The target is the cold shock-like protein CspA from Vibrio cholerae serotype O1.

Target sequence: MSQKMTGSVKWFNETKGFGFISQDNGGQDVFVHFKSIVSEGFKTLAEGQRVSFTVEQGKKGPQAAQVTAL

Starting binder sequence: SREIERMVQQAINLMETVLDFMEELRDIPEDVVERVIAIMEENRNRIIRRAGGRDRRHIRRLKRRVEEFKRRLIEIYERKLANQ

Predicted structure:
């Protein structure tokens, strides 16, 4: 079972569907793709939005997964 | 230190993830290029501050990799602009 992390959205570009999350644990910023956002509506995040997420290994390195607004 | 080395490697991995994603976009707005560069520079500066003047080899590597990232991102951006 992957561990849920928490953080704040540092920046997210709605048009290109990607951004970065600042982790509460002091870790490095994590890349987030819009497809990883858990939402019934438009998959977007606001700067400063509190989120929970897991970190998974993507093709090129770690990425946020199961990103949920808190 | 091991902490600084880990932070440097994690920053490098993030930059590679970003470059790979940028290669897949049809186009990249200039303001996106600017913001992504600023975020990587902020991350670099945070690591430099954490090192406190120590870990000179790791910090030199980090600085080189950030400059390389900027060049590669601009090349990608220019290629995509030329293909429009």
């Amino acid at each position: 079972m992957s561990q849920k992390m928490t953080g704040s959205v540092k920046w997210f570009n709605e048009t290109k569907g990607f951004g970065f999350i600042s982790q509460d644990n002091g870790g490095q910023d994590v890349f987030v793709h819009f497809k990883s956002i858990v939402s019934e509506g438009f998959k977007t995040l606001a700067e400063g939005q509190r989120v929970s997420f897991t970190v998974e290994q993507g093709k090129k390195g770690p990425q946020a997964a199961q990103v949920t607004a808190l | 230190s091991r902490e600084i080395e880990r932070m440097v490697q994690q920053a490098i991995n993030l930059m590679e993830t970003v470059l790979d994603f940028m290669e897949e976009l049809r186009d990249i707005p200039e303001d996106v290029v600017e913001r992504v560069i600023a975020i990587m520079e902020e991350n670099r500066n945070r690591i430099i501050r954490r090192a406190g003047g120590r870990d000179r080899r790791h910090i030199r590597r980090l600085k080189r990799r950030v400059e390389e990232f900027k060049r590669r991102l601009i090349e990608i951006y220019e290629r995509k602009l030329a293909n429009q």

All structures and binding changes described here are computational predictions, not experimental observations.

## Round 1: T17W and V32Y

The binder mutations T17W and V32Y send computed binding sharply down. Originally, T17 in helix 1 rests against target F31 and Q63, and V32 in helix 2 against target W11 and F18. The mutant cannot be placed reliably. Larger rings may overcrowd these sites, though neither mutation is tested alone. The starting design stays.

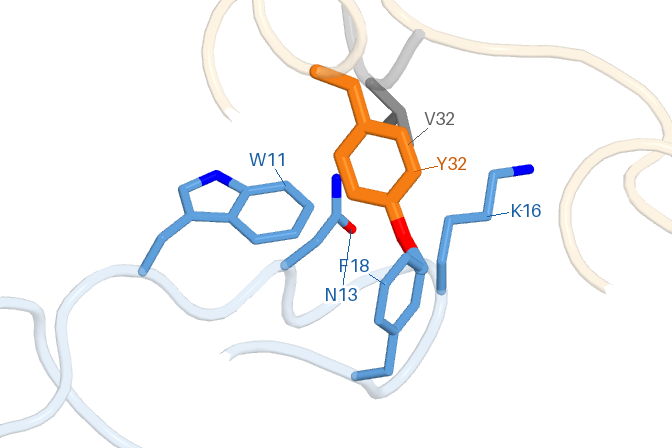
V32Y near target W11, N13, K16 and F18, with the old side chain gray, the new one orange and target residues blue. Each close-up shows one of several predicted models, with close polar atoms joined by dashes; the description keeps to bonds found in a majority of the models.

## Round 2: L14K

L14K, in helix 1, is strongly disfavored by the calculation and is dropped. The leucine lies against target F20 and F31, whereas lysine leaves no dependable model of the complex. Burying a charge among these rings probably costs too much.

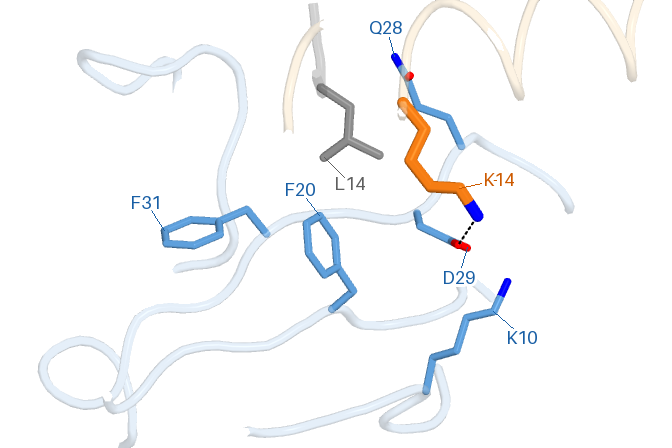
L14K beside target K10, F20, Q28, D29 and F31.

## Round 3: A11S

A11S, in helix 1, is predicted to boost binding slightly, giving the best design so far. Both alanine and serine only graze target Q28, though a hydroxyl may suit that polar neighbor better. Elsewhere, binder T17 gains a hydrogen bond to the backbone of target K60, while binder L14 loses touch with target F31.

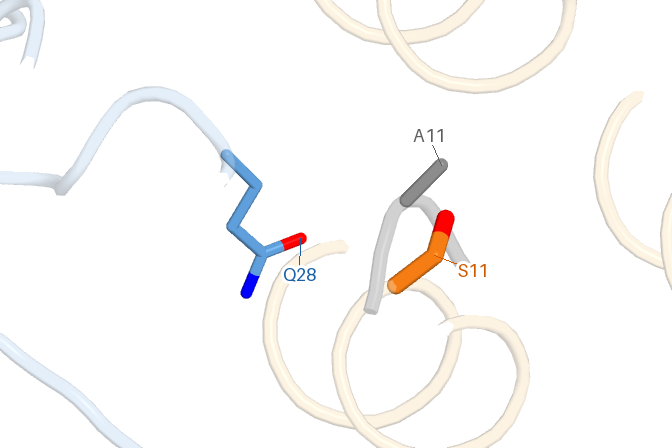
A11S next to target Q28.

## Round 4: Q10A and T17I

Computed binding hardly moves with Q10A and T17I, so neither is kept. Both helix 1 positions give up hydrogen bonds, Q10 to target Q28 and T17 to the backbone of target K60. Alanine still meets Q28, and isoleucine covers target F31, K60, G61 and Q63. Added nonpolar contact may offset the lost bonds.

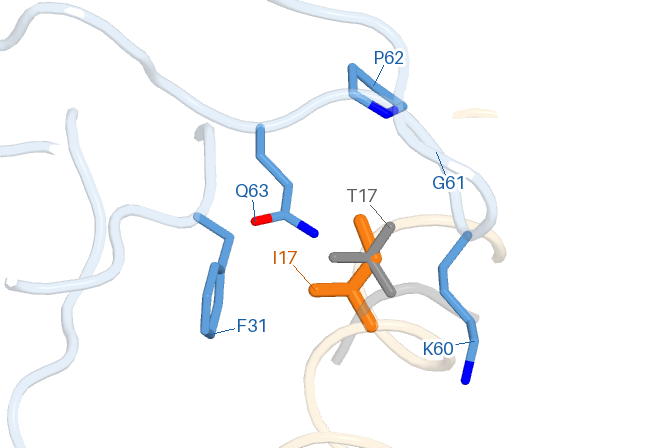
T17I among target F31, K60, G61, P62 and Q63.

## Round 5: N43A

With N43A in helix 2, the design is slightly more likely to bind, by the model, and the mutation carries forward. Asparagine's hydrogen bond to target Q28 gives way to a glancing contact. The small benefit may be indirect, since binder L14 now reaches target D29 and regains F31.

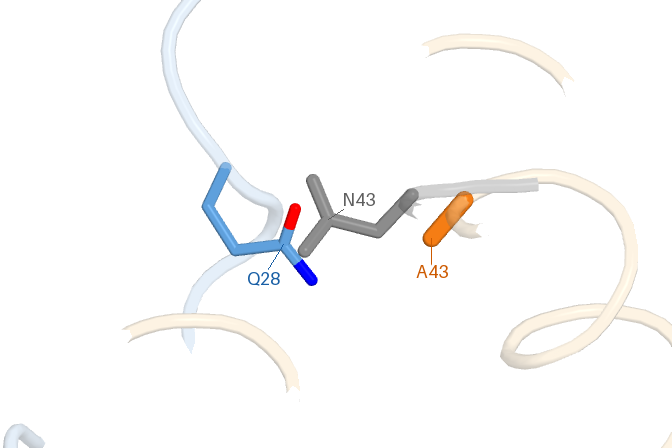
N43A alongside target Q28.

## Round 6: R46H

R46H is predicted to diminish binding and is set aside. This helix 2 arginine sits near the like charge of target K10 but forms a salt bridge with target D29. The shorter, mostly neutral histidine merely brushes target G26, and binder L14 also loses target F20 and D29. The salt bridge seems worth more than relief from the repulsion.

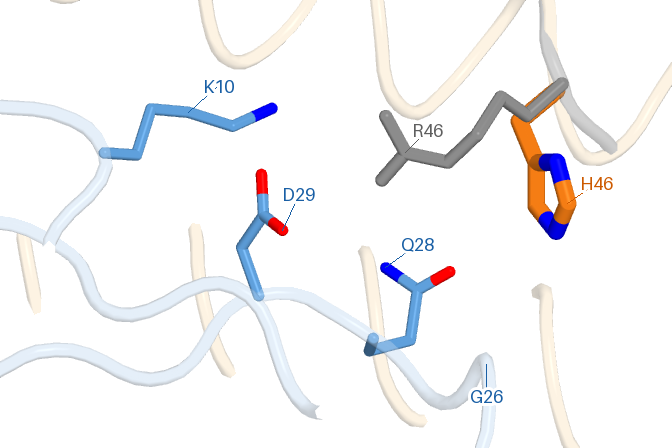
R46H with target K10, G26, Q28 and D29.

## Round 7: V18T and F21Y

Computed binding goes up with V18T and F21Y, and this helix 1 pair joins the best design so far. Tyrosine keeps phenylalanine's contacts with target F18, F31 and H33 and adds a hydrogen bond to the backbone of target K16. Valine leaned on target F20, while threonine only skims F20 and F31. The tyrosine hydroxyl is a plausible source of the gain, but the two effects cannot be separated.

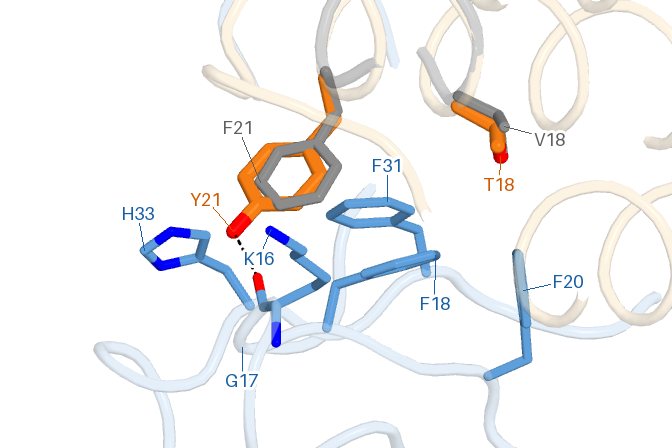
F21Y and V18T facing target K16, G17, F18, F20, F31 and H33.

## Round 8: A43N

The reversion A43N leaves computed binding about level, so alanine stays. In place of alanine's faint contact with target Q28, asparagine forms a hydrogen bond to target D29. Such a bond may only repay the cost of stripping water from the polar groups.

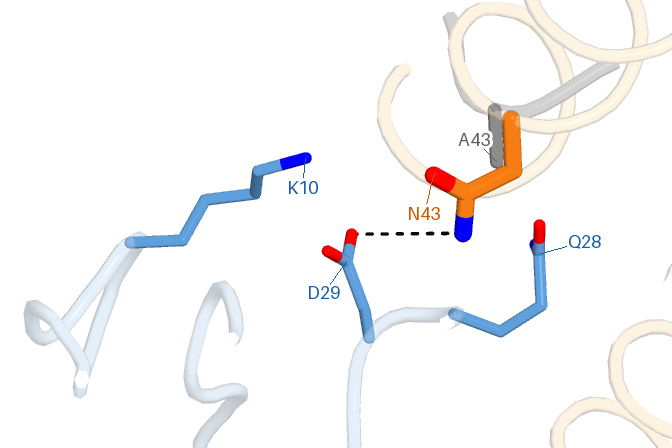
A43N near target K10, Q28 and D29.

## Round 9: L25W

The calculation disfavors L25W, in the binder's loop, and leucine is retained. Leucine contacts target K16, and tryptophan extends to target F18 as well. Meanwhile, binder Y21 loses F18 and its bond to the K16 backbone, engaging target K60 and Q63 instead. The large ring appears to displace the tyrosine from a better position.

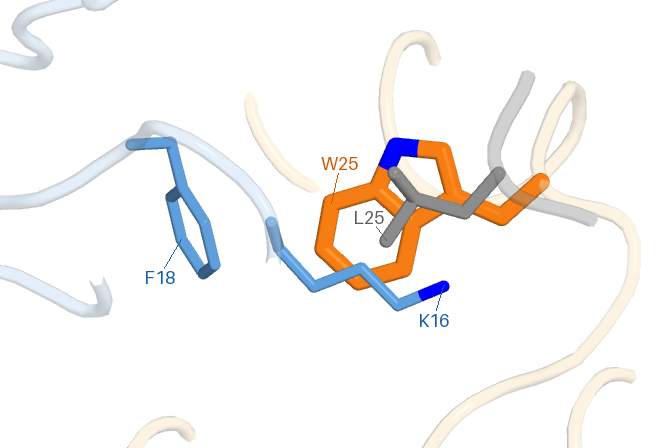
L25W beside target K16 and F18.

## Round 10: M7H and R35F

Together, M7H and R35F make the design far less likely to bind, by the model, and both are discarded. M7 in helix 1 normally touches target Q28, and R35 in helix 2 lies against target W11. The mutant has no trustworthy placement. Arginine can attract an aromatic face through its positive charge, which phenylalanine lacks, but either mutation could be responsible.

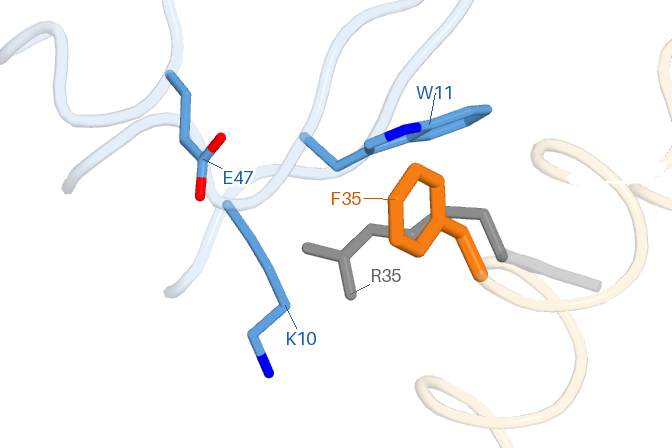
R35F with target K10, W11 and E47.

## Round 11: R35F and R46L

Pairing R35F with R46L drives computed binding far down, and the best design so far stands. The mutations remove the arginines that meet target W11 and D29, and the model finds no convincing complex. Two large losses sharing R35F cast suspicion on it, although round 6 suggests that replacing binder R46 has its own cost.

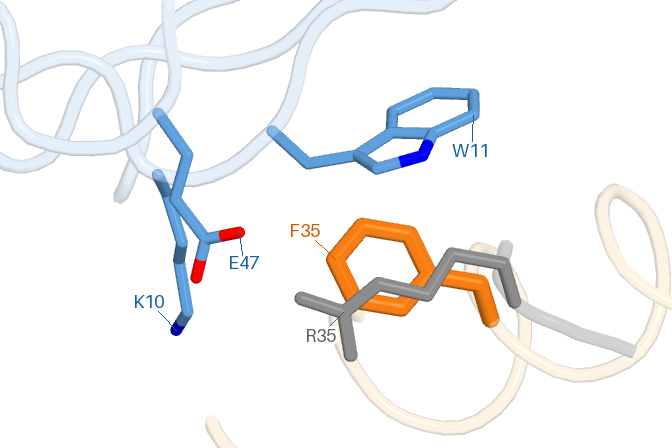
R35F shown near target K10, W11 and E47.

## Round 12: M22F

M22F, in helix 1, is predicted to diminish binding greatly and is not adopted. Both side chains contact target F18, but binder L14, T17 and L25 lose target V30, Q63 and K16, respectively. Perhaps a rigid ring shifts the helix where flexible methionine adapts. New polar contacts with target H33 and K60 evidently do not compensate.

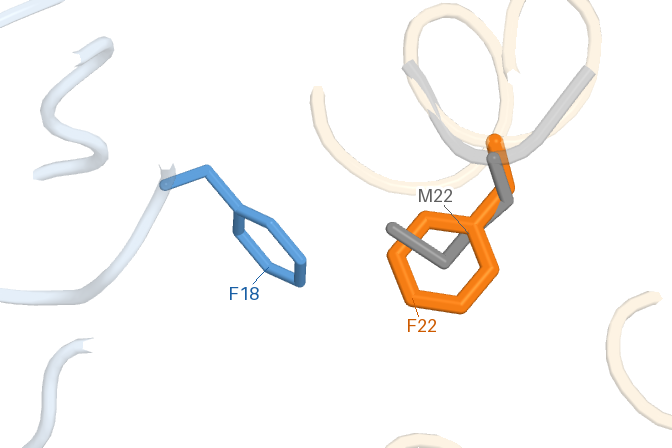
M22F next to target F18.

## Round 13: I39V

The calculation is essentially indifferent to I39V in helix 2, so isoleucine remains. The shorter valine gives up target K10 but keeps target W11 and F20, suggesting that covering these rings is the position's main job.

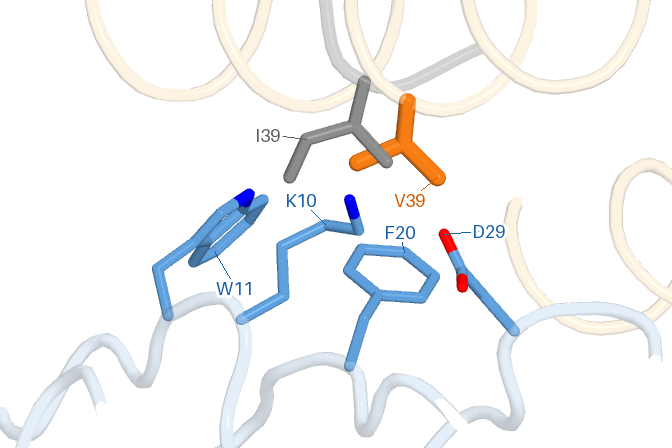
I39V among target K10, W11, F20 and D29.

## Round 14: T18V and L25D

T18V with L25D is heavily disfavored by the calculation, and neither carries forward. Beforehand, binder T18 lightly touches target F20 and F31, and binder L25 rests on target K16. Afterward, the binding geometry is uncertain. Earlier designs tolerate V18, so L25D is the likelier cause. Despite its opposite charge, aspartate may be a poor substitute for leucine along the lysine's hydrocarbon stem.

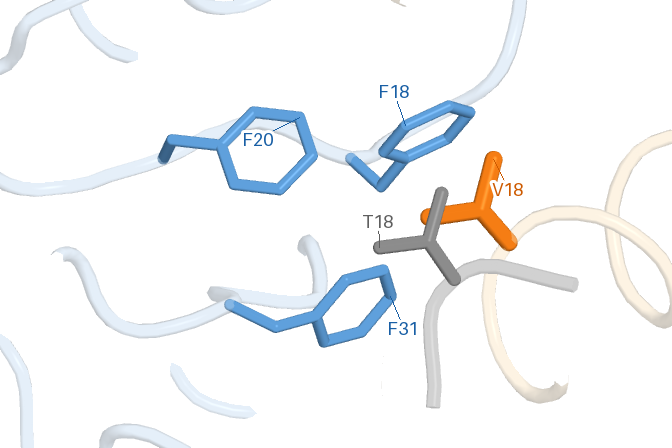
T18V facing target F18, F20 and F31.

## Round 15: A43N and I47V

Computed binding goes up slightly with A43N and I47V, both in helix 2, making this the best design so far. Valine draws back from target Q28, which isoleucine contacted. Where alanine scarcely reached Q28, asparagine now nestles against target Q28 and D29, with side-chain and backbone hydrogen bonds. Since A43N alone is neutral in round 8, the smaller valine may make room for this network.

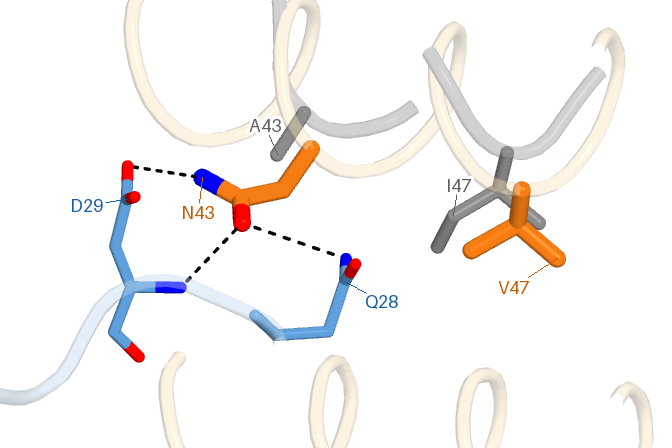
A43N and I47V beside target Q28 and D29.

## Round 16: E34K

E34K is predicted to leave binding much the same and is not kept. Neither side chain at this helix 2 position makes lasting contact with the target, which probably explains why reversing the charge matters little. Helix 1 contacts around target K60 to P62 reshuffle without apparent net effect.

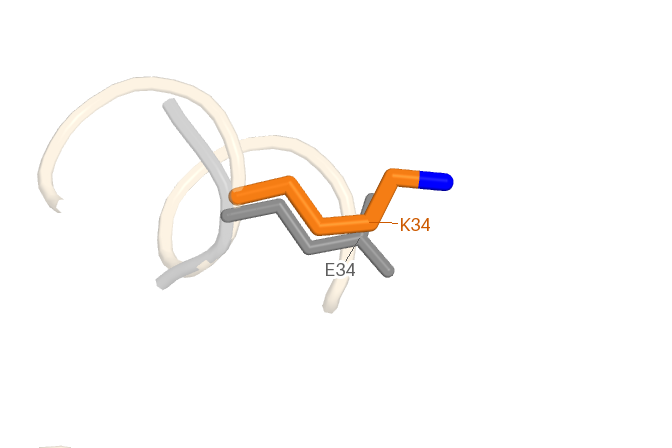
E34K, with no target residue close enough to be drawn.

## Round 17: V36L

V36L, in helix 2, makes the design less likely to bind, by the model, so valine stays. Both residues contact target F18 and F20, which leaves the drop unexplained locally. However, binder I39 loses target K10 and W11, suggesting that the longer leucine pushes its neighbor away.

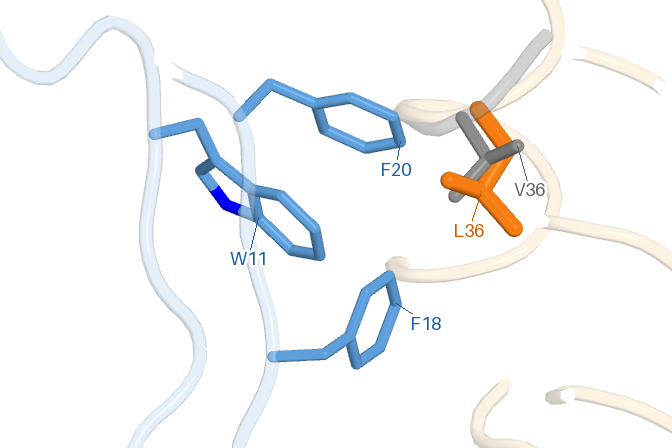
V36L near target W11, F18 and F20.

## The final design and what the target wants

The overall best design comes from round 15 and carries A11S, V18T, F21Y and I47V, with N43 restored. Its computed binding is far above that of the start, and its interface is modelled with confidence.

Final binder sequence: SREIERMVQQSINLMETTLDYMEELRDIPEDVVERVIAIMEENRNRVIRRAGGRDRRHIRRLKRRVEEFKRRLIEIYERKLANQ

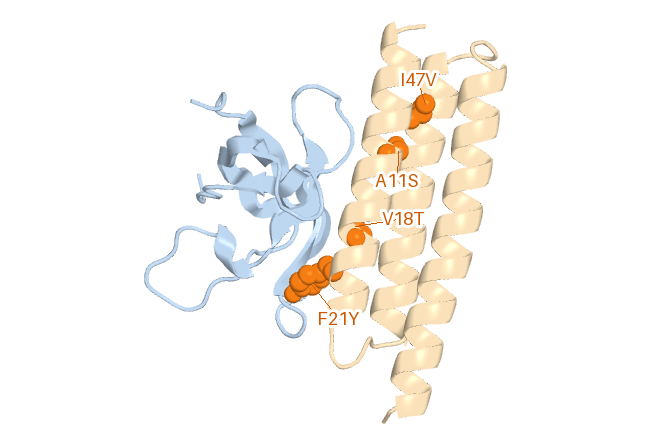
The final complex, with the target pale blue, the binder pale orange and side chains that differ from the start as orange spheres.

The predictions favor a closely fitted, mostly nonpolar surface over the target's aromatic W11, F18, F20 and F31. Binder L14, M22, V32, V36, I39 and M40 supply it, with leucine at 14, flexible methionine at 22, compact valine at 36, and isoleucine or valine at 39. Y21, favored together with T18, adds an aromatic ring that also bonds to the target backbone.

Around this core, the predictions favor binder L25 against target K16, arginine at 46 for target D29, and probably arginine at 35 for target W11. Near target Q28 and D29, they lean slightly toward small polar residues, namely binder S11 and, when accompanied by V47, N43.

The calculation disfavors a positive charge at binder position 14, extra bulk at 22, 25 or 36, and large aromatics at 17 and 32 together, and it probably disfavors aspartate at 25. Although the target face is rich in rings, predicted binding benefits more from careful fit and well-placed hydrogen bonds than from adding rings to the binder.